Editing a nanobody against an XRE-family helix-turn-helix domain

The surface this nanobody covers is made of two helical stretches and the loops beside them, where leucine and isoleucine side chains lie among lysines and polar residues. It belongs to the XRE-family helix-turn-helix (HTH) domain of a DNA-binding transcriptional regulator from Bacillota. All structures and binding outcomes here are computational estimates, and none has been measured.

Target sequence: MLVPNELKAARIRGGYSQKKLAQLALLGETSYSKRENGVVPFTINEVSNIAKILNLSSEEIMKIFFNEKVAFDATDKIS

Starting nanobody, 118 residues: QVQLVETGGGLVQAGGSLRLSCATSGFTIRIFPLGWYRQAPGKERELVASITNRGFPIYADSVKGRFTISRDNAKNTISLEMNSLKPDDTAVYYCNIIGESPGLEDNWGQGTQVTVSS

A model of the two together, with the target as the first chain:
Amino acid sequence: MLVPNELKAARIRGGYSQKKLAQLALLGETSYSKRENGVVPFTINEVSNIAKILNLSSEEIMKIFFNEKVAFDATDKIS
Amino acid sequence: QVQLVETGGGLVQAGGSLRLSCATSGFTIRIFPLGWYRQAPGKERELVASITNRGFPIYADSVKGRFTISRDNAKNTISLEMNSLKPDDTAVYYCNIIGESPGLEDNWGQGTQVTVSS
Repeated sequence: MLVPNELKAARIRGGYSQKKLAQLALLGETSYSKRENGVVPFTINEVSNIAKILNLSSEEIMKIFFNEKVAFDATDKIS
Repeated sequence: QVQLVETGGGLVQAGGSLRLSCATSGFTIRIFPLGWYRQAPGKERELVASITNRGFPIYADSVKGRFTISRDNAKNTISLEMNSLKPDDTAVYYCNIIGESPGLEDNWGQGTQVTVSS
């Protein structure tokens, strides 16, 4: 599940406007905006492309697109 | 002065291959994302492939699996390898930077004509 504010923050940190990021991802600017705002889901391929454009770590991908923290140590509780 | 010169177009039969090249001068491409666009008669120019400054390529669905974009920062060139060409690929092809860099992205070349016959 996408966390829209986290994606927006990552895009801004990378120095990308919605227009530039949409162009690189070969999406229309409106189509990208709907996805960033959670109105339309990204496809898996689109997630992969956005992650590569923004140079996201695996931890960032999970936090942004899956609403999860991935960096648990072996002692973390499940739940 | 900024220049982009596209070469490598031509007339090919459907199923054929071409390799386009884009020579740039007046700036270094190293820090910029780049793309190949095409424009068929009566249509708007469309981006068909992009490549990040780190070298990650992204393709339009219409060309995915058939086209390969690459960059050579040392030679200041961008290339587009086109395989399994279709008549619908007929267009003038252009390279350019992608982004909001006034004075750079407004420097379109003449393009190179690709014509794919059936």

Numbering runs sequentially along each chain and follows no antibody scheme. At the start, the binder's Pro33 in CDR1, Ser50 in CDR2 and Ile98 in CDR3 surround target Leu24, while framework Leu47 rests on target Leu26. The rest of CDR2 reaches the target around Asn49 to Asn55, and binder Glu100 hydrogen bonds to target Ser17. Each design adds edits to the working design, the best so far, and is compared with it.

What happens when the starting design takes S50G and G99N? It is far less likely to bind, by the model. Binder Ser50 lies against target Leu24 and hydrogen bonds to its backbone, which needs a hydroxyl that glycine lacks. Asparagine adds bulk in CDR3, where Gly99 only grazes target Lys20 and Gln23. No reliable placement of the binder emerges, and either edit could be responsible.

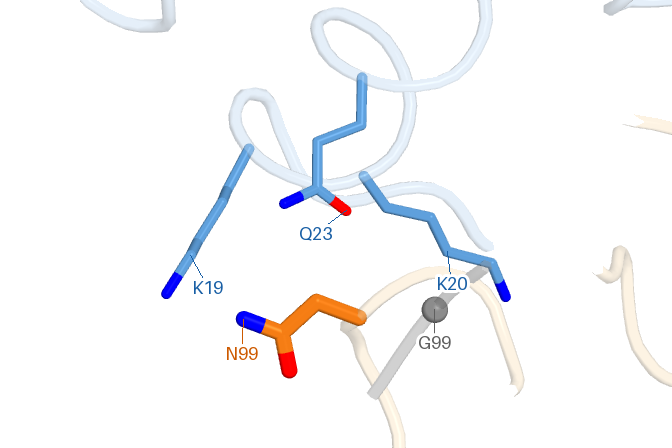
G99N near target Lys19, Lys20 and Gln23, with the old side chain gray, the new one orange and target residues blue. Dashes in these pictures mark polar contacts in a single prediction; some don't hold up in repeat predictions, and the text doesn't count them.

How does the design with S50A and R54N fare? The modelled interaction gets weaker. Ala50 cannot make the serine's hydrogen bond and hardly reaches target Leu24, while the shorter Asn54 keeps little of the arginine's contact with target Asn55. Binder Ile58 also comes away from target Ala25 and Asn49, suggesting that CDR2 as a whole sits less snugly.

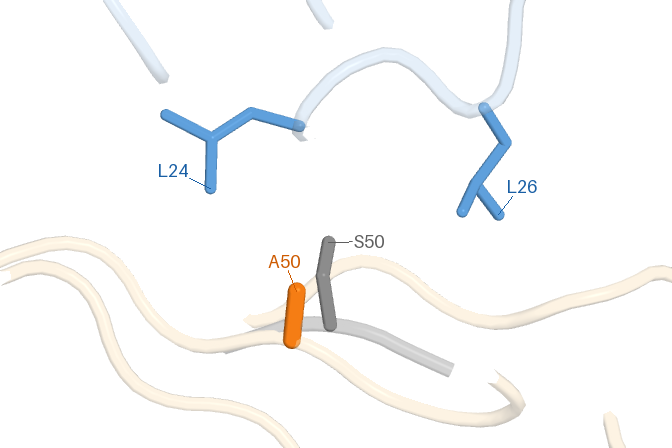
S50A beside target Leu24 and Leu26.

What do P33V and F56Y do together? The modelled interaction becomes much weaker. Before the edits, the ring of binder Pro33 rests on target Lys20 and Leu24, and binder Phe56 lies against target Asn49 and Lys52. Afterwards the model cannot settle on a complex. Valine removes proline's backbone constraint and tyrosine adds a hydroxyl, but this pair alone cannot tell us which matters.

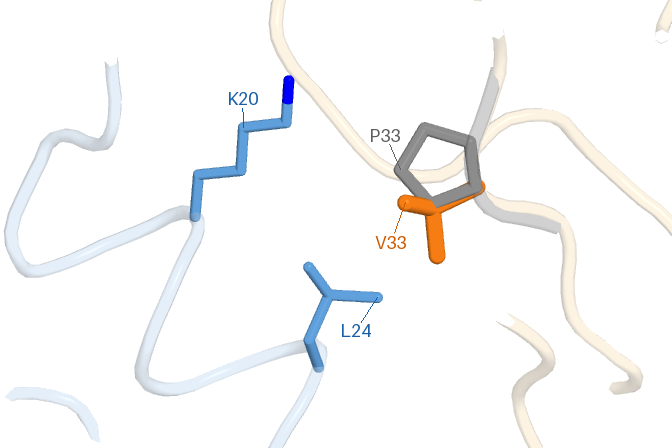
P33V with target Lys20 and Leu24, the variant laid onto the earlier design's pose.

Where do I58G and G99T leave the design? It is less likely to bind, by the model. Binder Ile58 spans target Ala25, Leu26, Asn49 and Ile53, linking the two helical stretches, whereas glycine retains only a faint touch on Leu26. Thr99 finds no lasting partner. Binder Leu47 gains contact with target Gln23, but this probably cannot replace the lost hydrophobic cover.

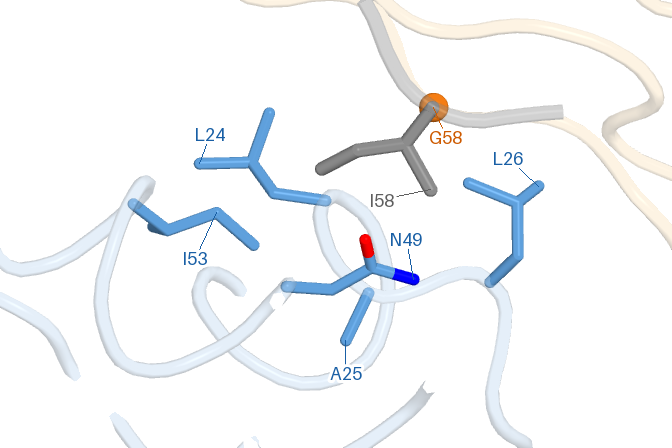
I58G among target Leu24, Ala25, Leu26, Asn49 and Ile53.

What comes of pairing F56Y with S101D? The modelled interaction gets stronger, and this becomes the working design. Binder Tyr56 keeps the ring against target Asn49 and Lys52 and adds a hydrogen bond to Asn49, a natural partner for a hydroxyl. Position 101 in CDR3 has no steady contact before or after, so tyrosine is the likelier cause, although the aspartate's charge could help near a lysine-rich surface. The result also points to P33V as the trouble in the earlier pairing.

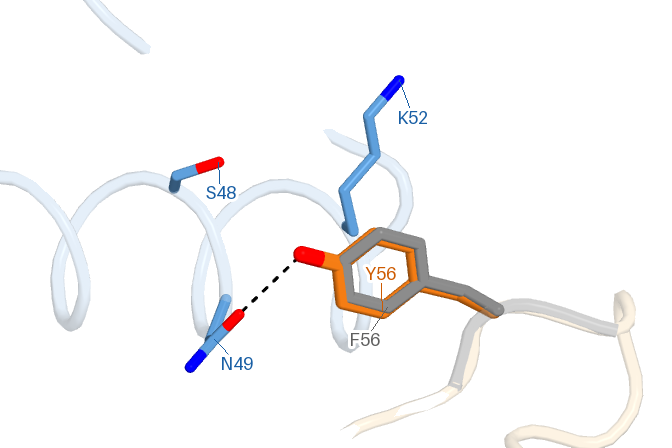
F56Y beside target Ser48, Asn49 and Lys52.

With those edits carried forward, what is the effect of P33T and T52R? By the model, binding is far less likely. The proline on target Lys20 and Leu24 gives way to a more polar residue, and the compact binder Thr52, which sits on target Ile53, becomes long and positively charged near target Lys52. Crowding, repulsion or a change in CDR1 shape could each contribute, but there is no dependable structure to decide among them.

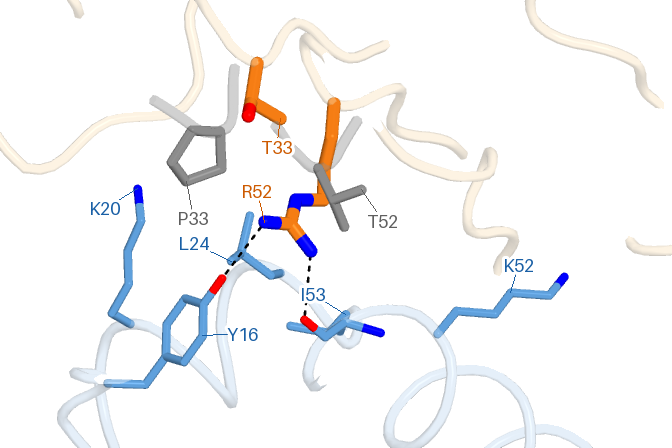
T52R and P33T with target Tyr16, Lys20, Leu24, Lys52 and Ile53.

How does the model respond to S50L and I51Y? It gives a much weaker interaction. Leucine at position 50 cannot hydrogen bond to the backbone of target Leu24 and needs more room than serine. Binder Ile51 only brushes that same target residue, and a tyrosine there could disturb the base of CDR2. The complex is too uncertain for new contacts to be read.

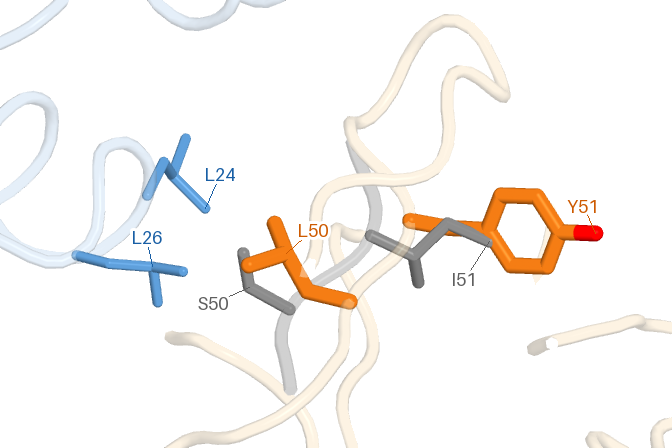
S50L and I51Y beside target Leu24 and Leu26.

What about R54L with Y59F? This design is less likely to bind, by the model. Binder Leu54 still lies against target Asn55, and Phe59 skims target Leu26 just as the tyrosine does. Both edits remove polar groups, but the contacts are essentially unchanged and do not explain the loss.

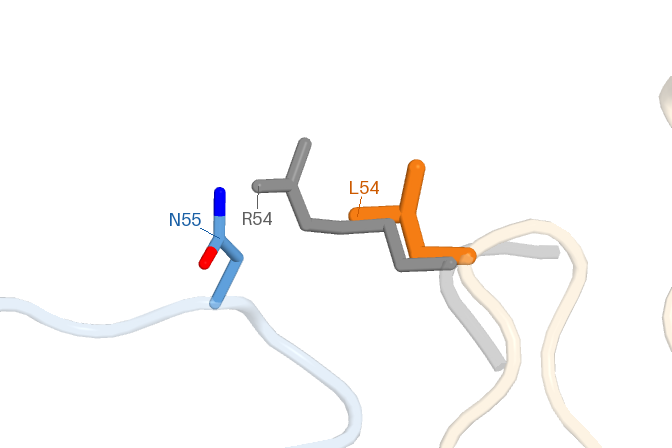
R54L next to target Asn55.

What follows from E100T and D101S? The modelled interaction weakens sharply. In the working design, binder Glu100 hydrogen bonds to target Ser17 and lies along Lys19, whose positive charge suits a carboxylate. The short, neutral threonine instead meets target Gly15 and Tyr16. Binder Pro33 loses target Lys20, while Leu47 picks up Gln23. Position 101, back to serine, still has no regular partner, so the glutamate is the likelier loss, though both edits remove negative charge.

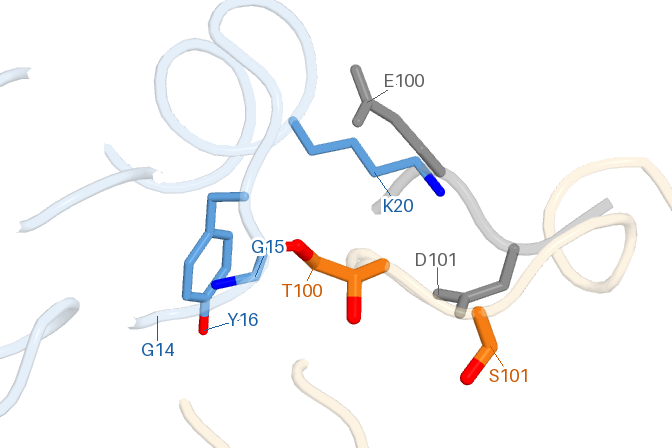
E100T and D101S with target Gly14, Gly15, Tyr16 and Lys20, the old binder laid onto the new pose.

How do R54N and G99S compare with the working design? The modelled interaction stays about the same, and the edits are not kept. Binder Asn54 lets go of target Asn55, and Pro33 loses target Lys20. In exchange, Ser99 forms a backbone hydrogen bond with Lys20, binder Tyr37 and Leu47 engage target Gln23, and Glu100 bonds to the backbone of target Ser17. Gains and losses may cancel. Since R54N is tolerated here, S50A looks the more suspect half of their earlier pairing.

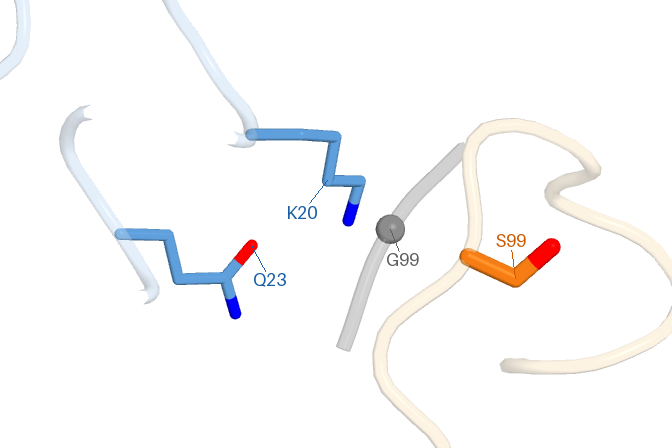
G99S beside target Lys20 and Gln23.

What happens when CDR3 takes G99P and E100L? The design is much less likely to bind, by the model, and no trustworthy arrangement is found. Proline restricts the backbone where glycine allows it to turn close to target Lys20 and Gln23. Leucine offers neither a hydrogen bond to target Ser17 nor a charge to complement Lys19. Either change could unseat the loop.

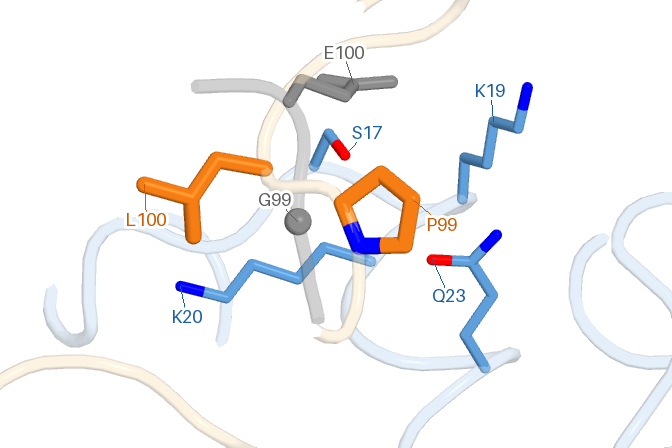
E100L and G99P with target Ser17, Lys19, Lys20 and Gln23.

How do I58A and Y59I play out in CDR2? The modelled interaction is far weaker. Binder Ala58 still meets target Leu26 but falls short of Ala25, Asn49 and Ile53, and Ile59 is as marginal on Leu26 as the tyrosine. Lost packing is a plausible cause. Yet the design with glycine at 58 suffers less, so size there is unlikely to be the whole story, and removing the ring at 59 may add to the cost.

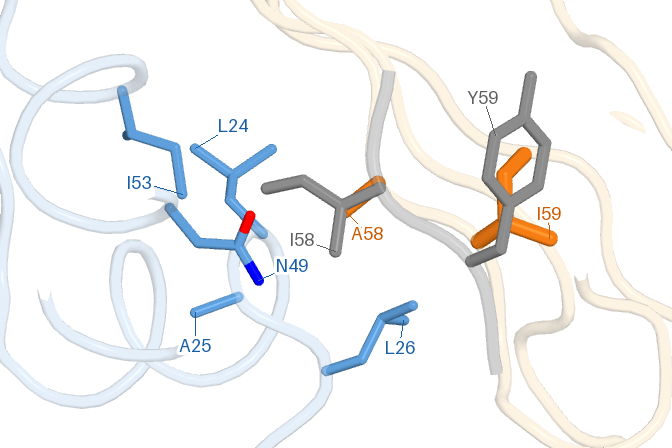
I58A and Y59I with target Leu24, Ala25, Leu26, Asn49 and Ile53.

What is the result of N53T and I58V? The design is more likely to bind, by the model, and both edits join the working design. Binder Val58 gives up target Ile53 but holds Ala25, Leu26 and Asn49, so a slightly smaller branched side chain appears sufficient here. Thr53 drops the asparagine's faint contact with target Tyr16. Neither edited residue gains a contact, so the reason for the improvement is unclear.

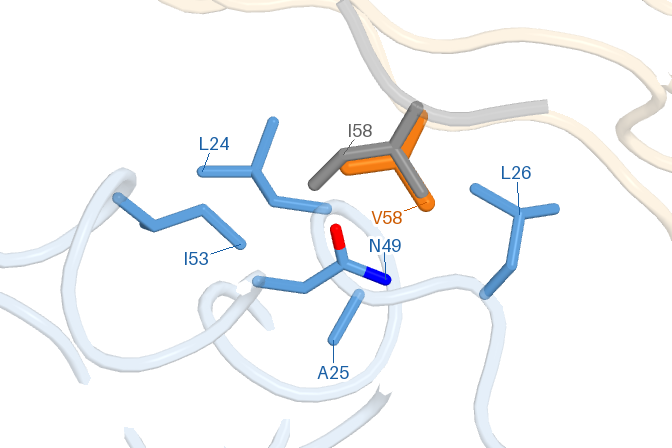
I58V among target Leu24, Ala25, Leu26, Asn49 and Ile53.

What do S50L and G99F make of this working design? The modelled interaction gets much weaker, with no credible complex to inspect. Both edits put large hydrophobic groups where very small residues approach the same target helix, Ser50 at Leu24 and Gly99 at Lys20 and Gln23. Crowding is a reasonable inference, on top of the missing serine hydrogen bond.

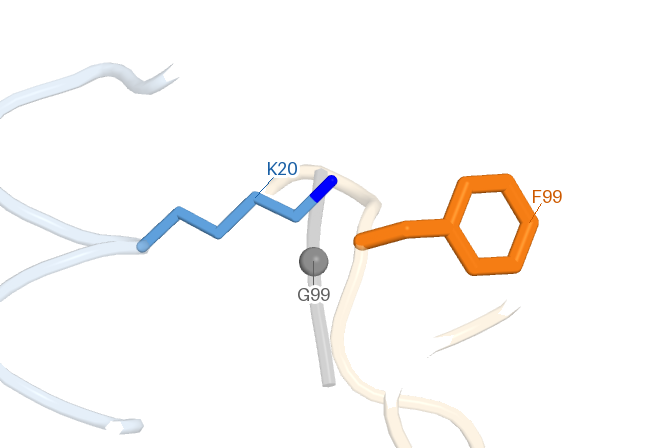
G99F near target Lys20, the variant laid onto the earlier design's pose.

Where do T52S and Y56L lead? Binding becomes far less likely, by the model, and the binder's position is left uncertain. Serine lacks the methyl group that probably helps binder Thr52 nestle against target Ile53. Leucine lacks the hydroxyl and flat ring with which binder Tyr56 bonds to target Asn49 and, by now, covers Ile53 as well as Lys52. Both edits thin the cover over one helix, and their shares cannot be separated.

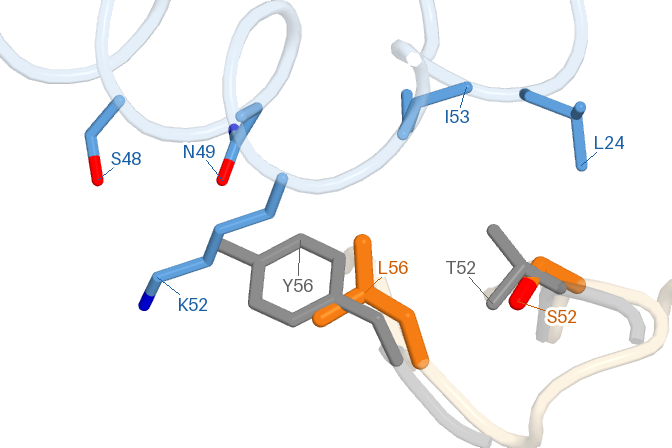
Y56L and T52S with target Leu24, Ser48, Asn49, Lys52 and Ile53.

How does the binder fare with R54K and I98F? Its modelled interaction is far weaker. Lysine keeps the positive charge near target Asn55 but has fewer hydrogen-bonding options than arginine. Phenylalanine puts a broad ring where binder Ile98 fits against target Gln23 and Leu24. Other replacements at 54 leave a recognizable complex and this design does not, which tentatively implicates the phenylalanine.

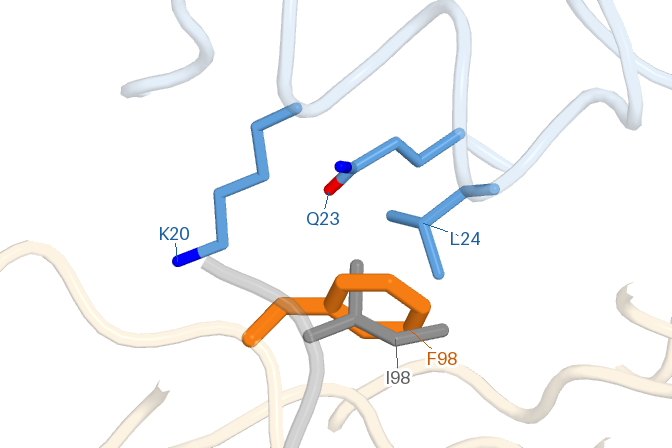
I98F beside target Lys20, Gln23 and Leu24.

What do L34F in CDR1 and P57A in CDR2 bring? The modelled interaction gets stronger, and the working design takes both. Neither position makes lasting contact with the target, before or after, so contacts offer no explanation. Position 34 usually faces a nanobody's core, where a larger side chain might support CDR1, and alanine might relax the backbone between binder Tyr56 and Val58. Both ideas are conjecture.

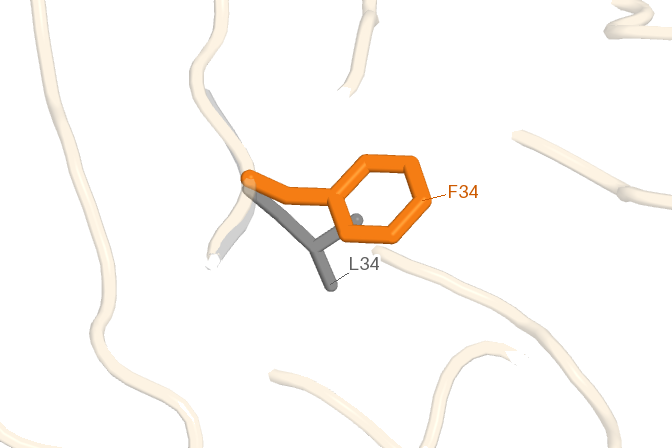
L34F, with no target residue close enough to be drawn.

What happens when S50L is combined with E100G? The design is less likely to bind, by the model. The hydrogen bonds to target Leu24 and Ser17 disappear, and the nanobody docks differently. Binder Leu50 now meets target Ile44 and Phe66, while Gly100 makes a backbone-to-backbone hydrogen bond with target Leu56. These contacts belong to another, less favored arrangement, so they are no evidence that leucine suits the original site.

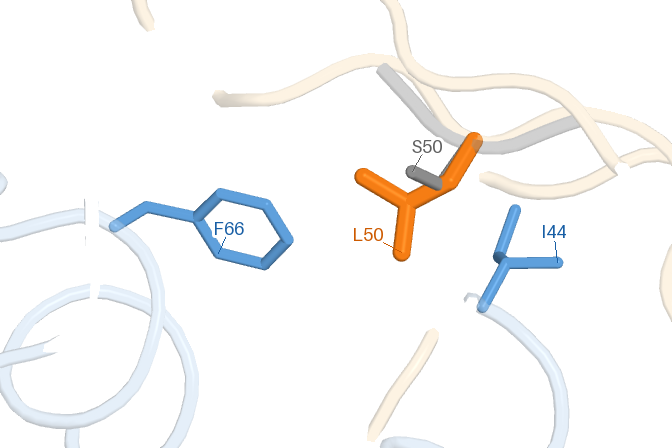
S50L with target Ile44 and Phe66, the old binder laid onto the new pose.

What is the effect of I98Q with E100I? The modelled interaction becomes much weaker, and no convincing complex forms. Glutamine brings a polar amide to the spot where binder Ile98 covers target Gln23 and the hydrophobic Leu24. Isoleucine brings plain hydrocarbon to the spot where binder Glu100 meets target Ser17 and Lys19. Each appears mismatched to its surroundings.

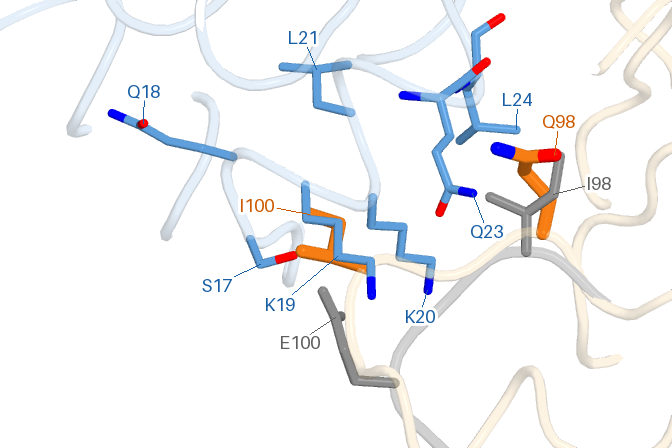
I98Q and E100I with target Ser17, Gln18, Lys19, Lys20, Leu21, Gln23 and Leu24, the variant laid onto the earlier design's pose.

The best design overall carries L34F, N53T, F56Y, P57A, I58V and S101D. By the model, it is far more likely to bind than the start, and its interface is predicted with confidence. In it, the unedited binder Arg54 also hydrogen bonds to the backbone of target Lys52 and Ile53, and Leu47 reaches target Gln23.

Final sequence: QVQLVETGGGLVQAGGSLRLSCATSGFTIRIFPFGWYRQAPGKERELVASITTRGYAVYADSVKGRFTISRDNAKNTISLEMNSLKPDDTAVYYCNIIGEDPGLEDNWGQGTQVTVSS

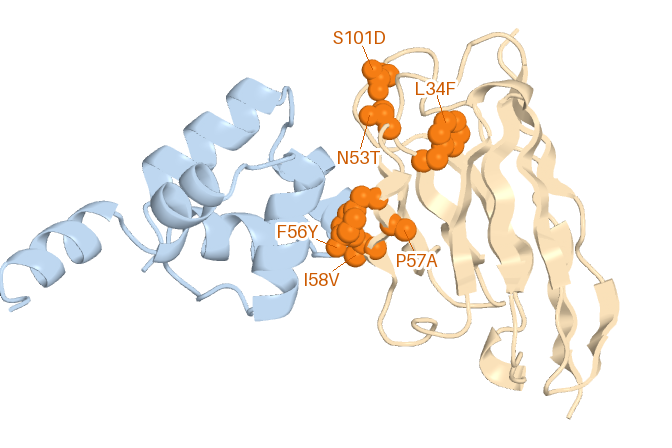
The whole final complex, with the target pale blue, the binder pale orange and side chains that differ from the start as orange spheres.

What does this target want from a binder? Because the edits come in pairs, preferences at single positions are inferences. Around target Leu24, the predictions favor proline at binder position 33, an aliphatic isoleucine at 98 and a small serine at 50 that can hydrogen bond to the target backbone. Across target Ala25, Leu26 and Asn49 they favor a branched hydrophobic residue at 58, with Leu47 alongside. The helix bearing target Asn49, Lys52 and Ile53 is best met by tyrosine at 56 and threonine at 52, with arginine a useful but less essential partner at 54. Target Ser17 and Lys19 call for glutamate at 100, next to glycine or serine at 99. The predictions argue against bulk at 50, 52, 98 or 99, against trimming 58 below valine, and against giving up Pro33 or the polar groups of Ser50 and Glu100.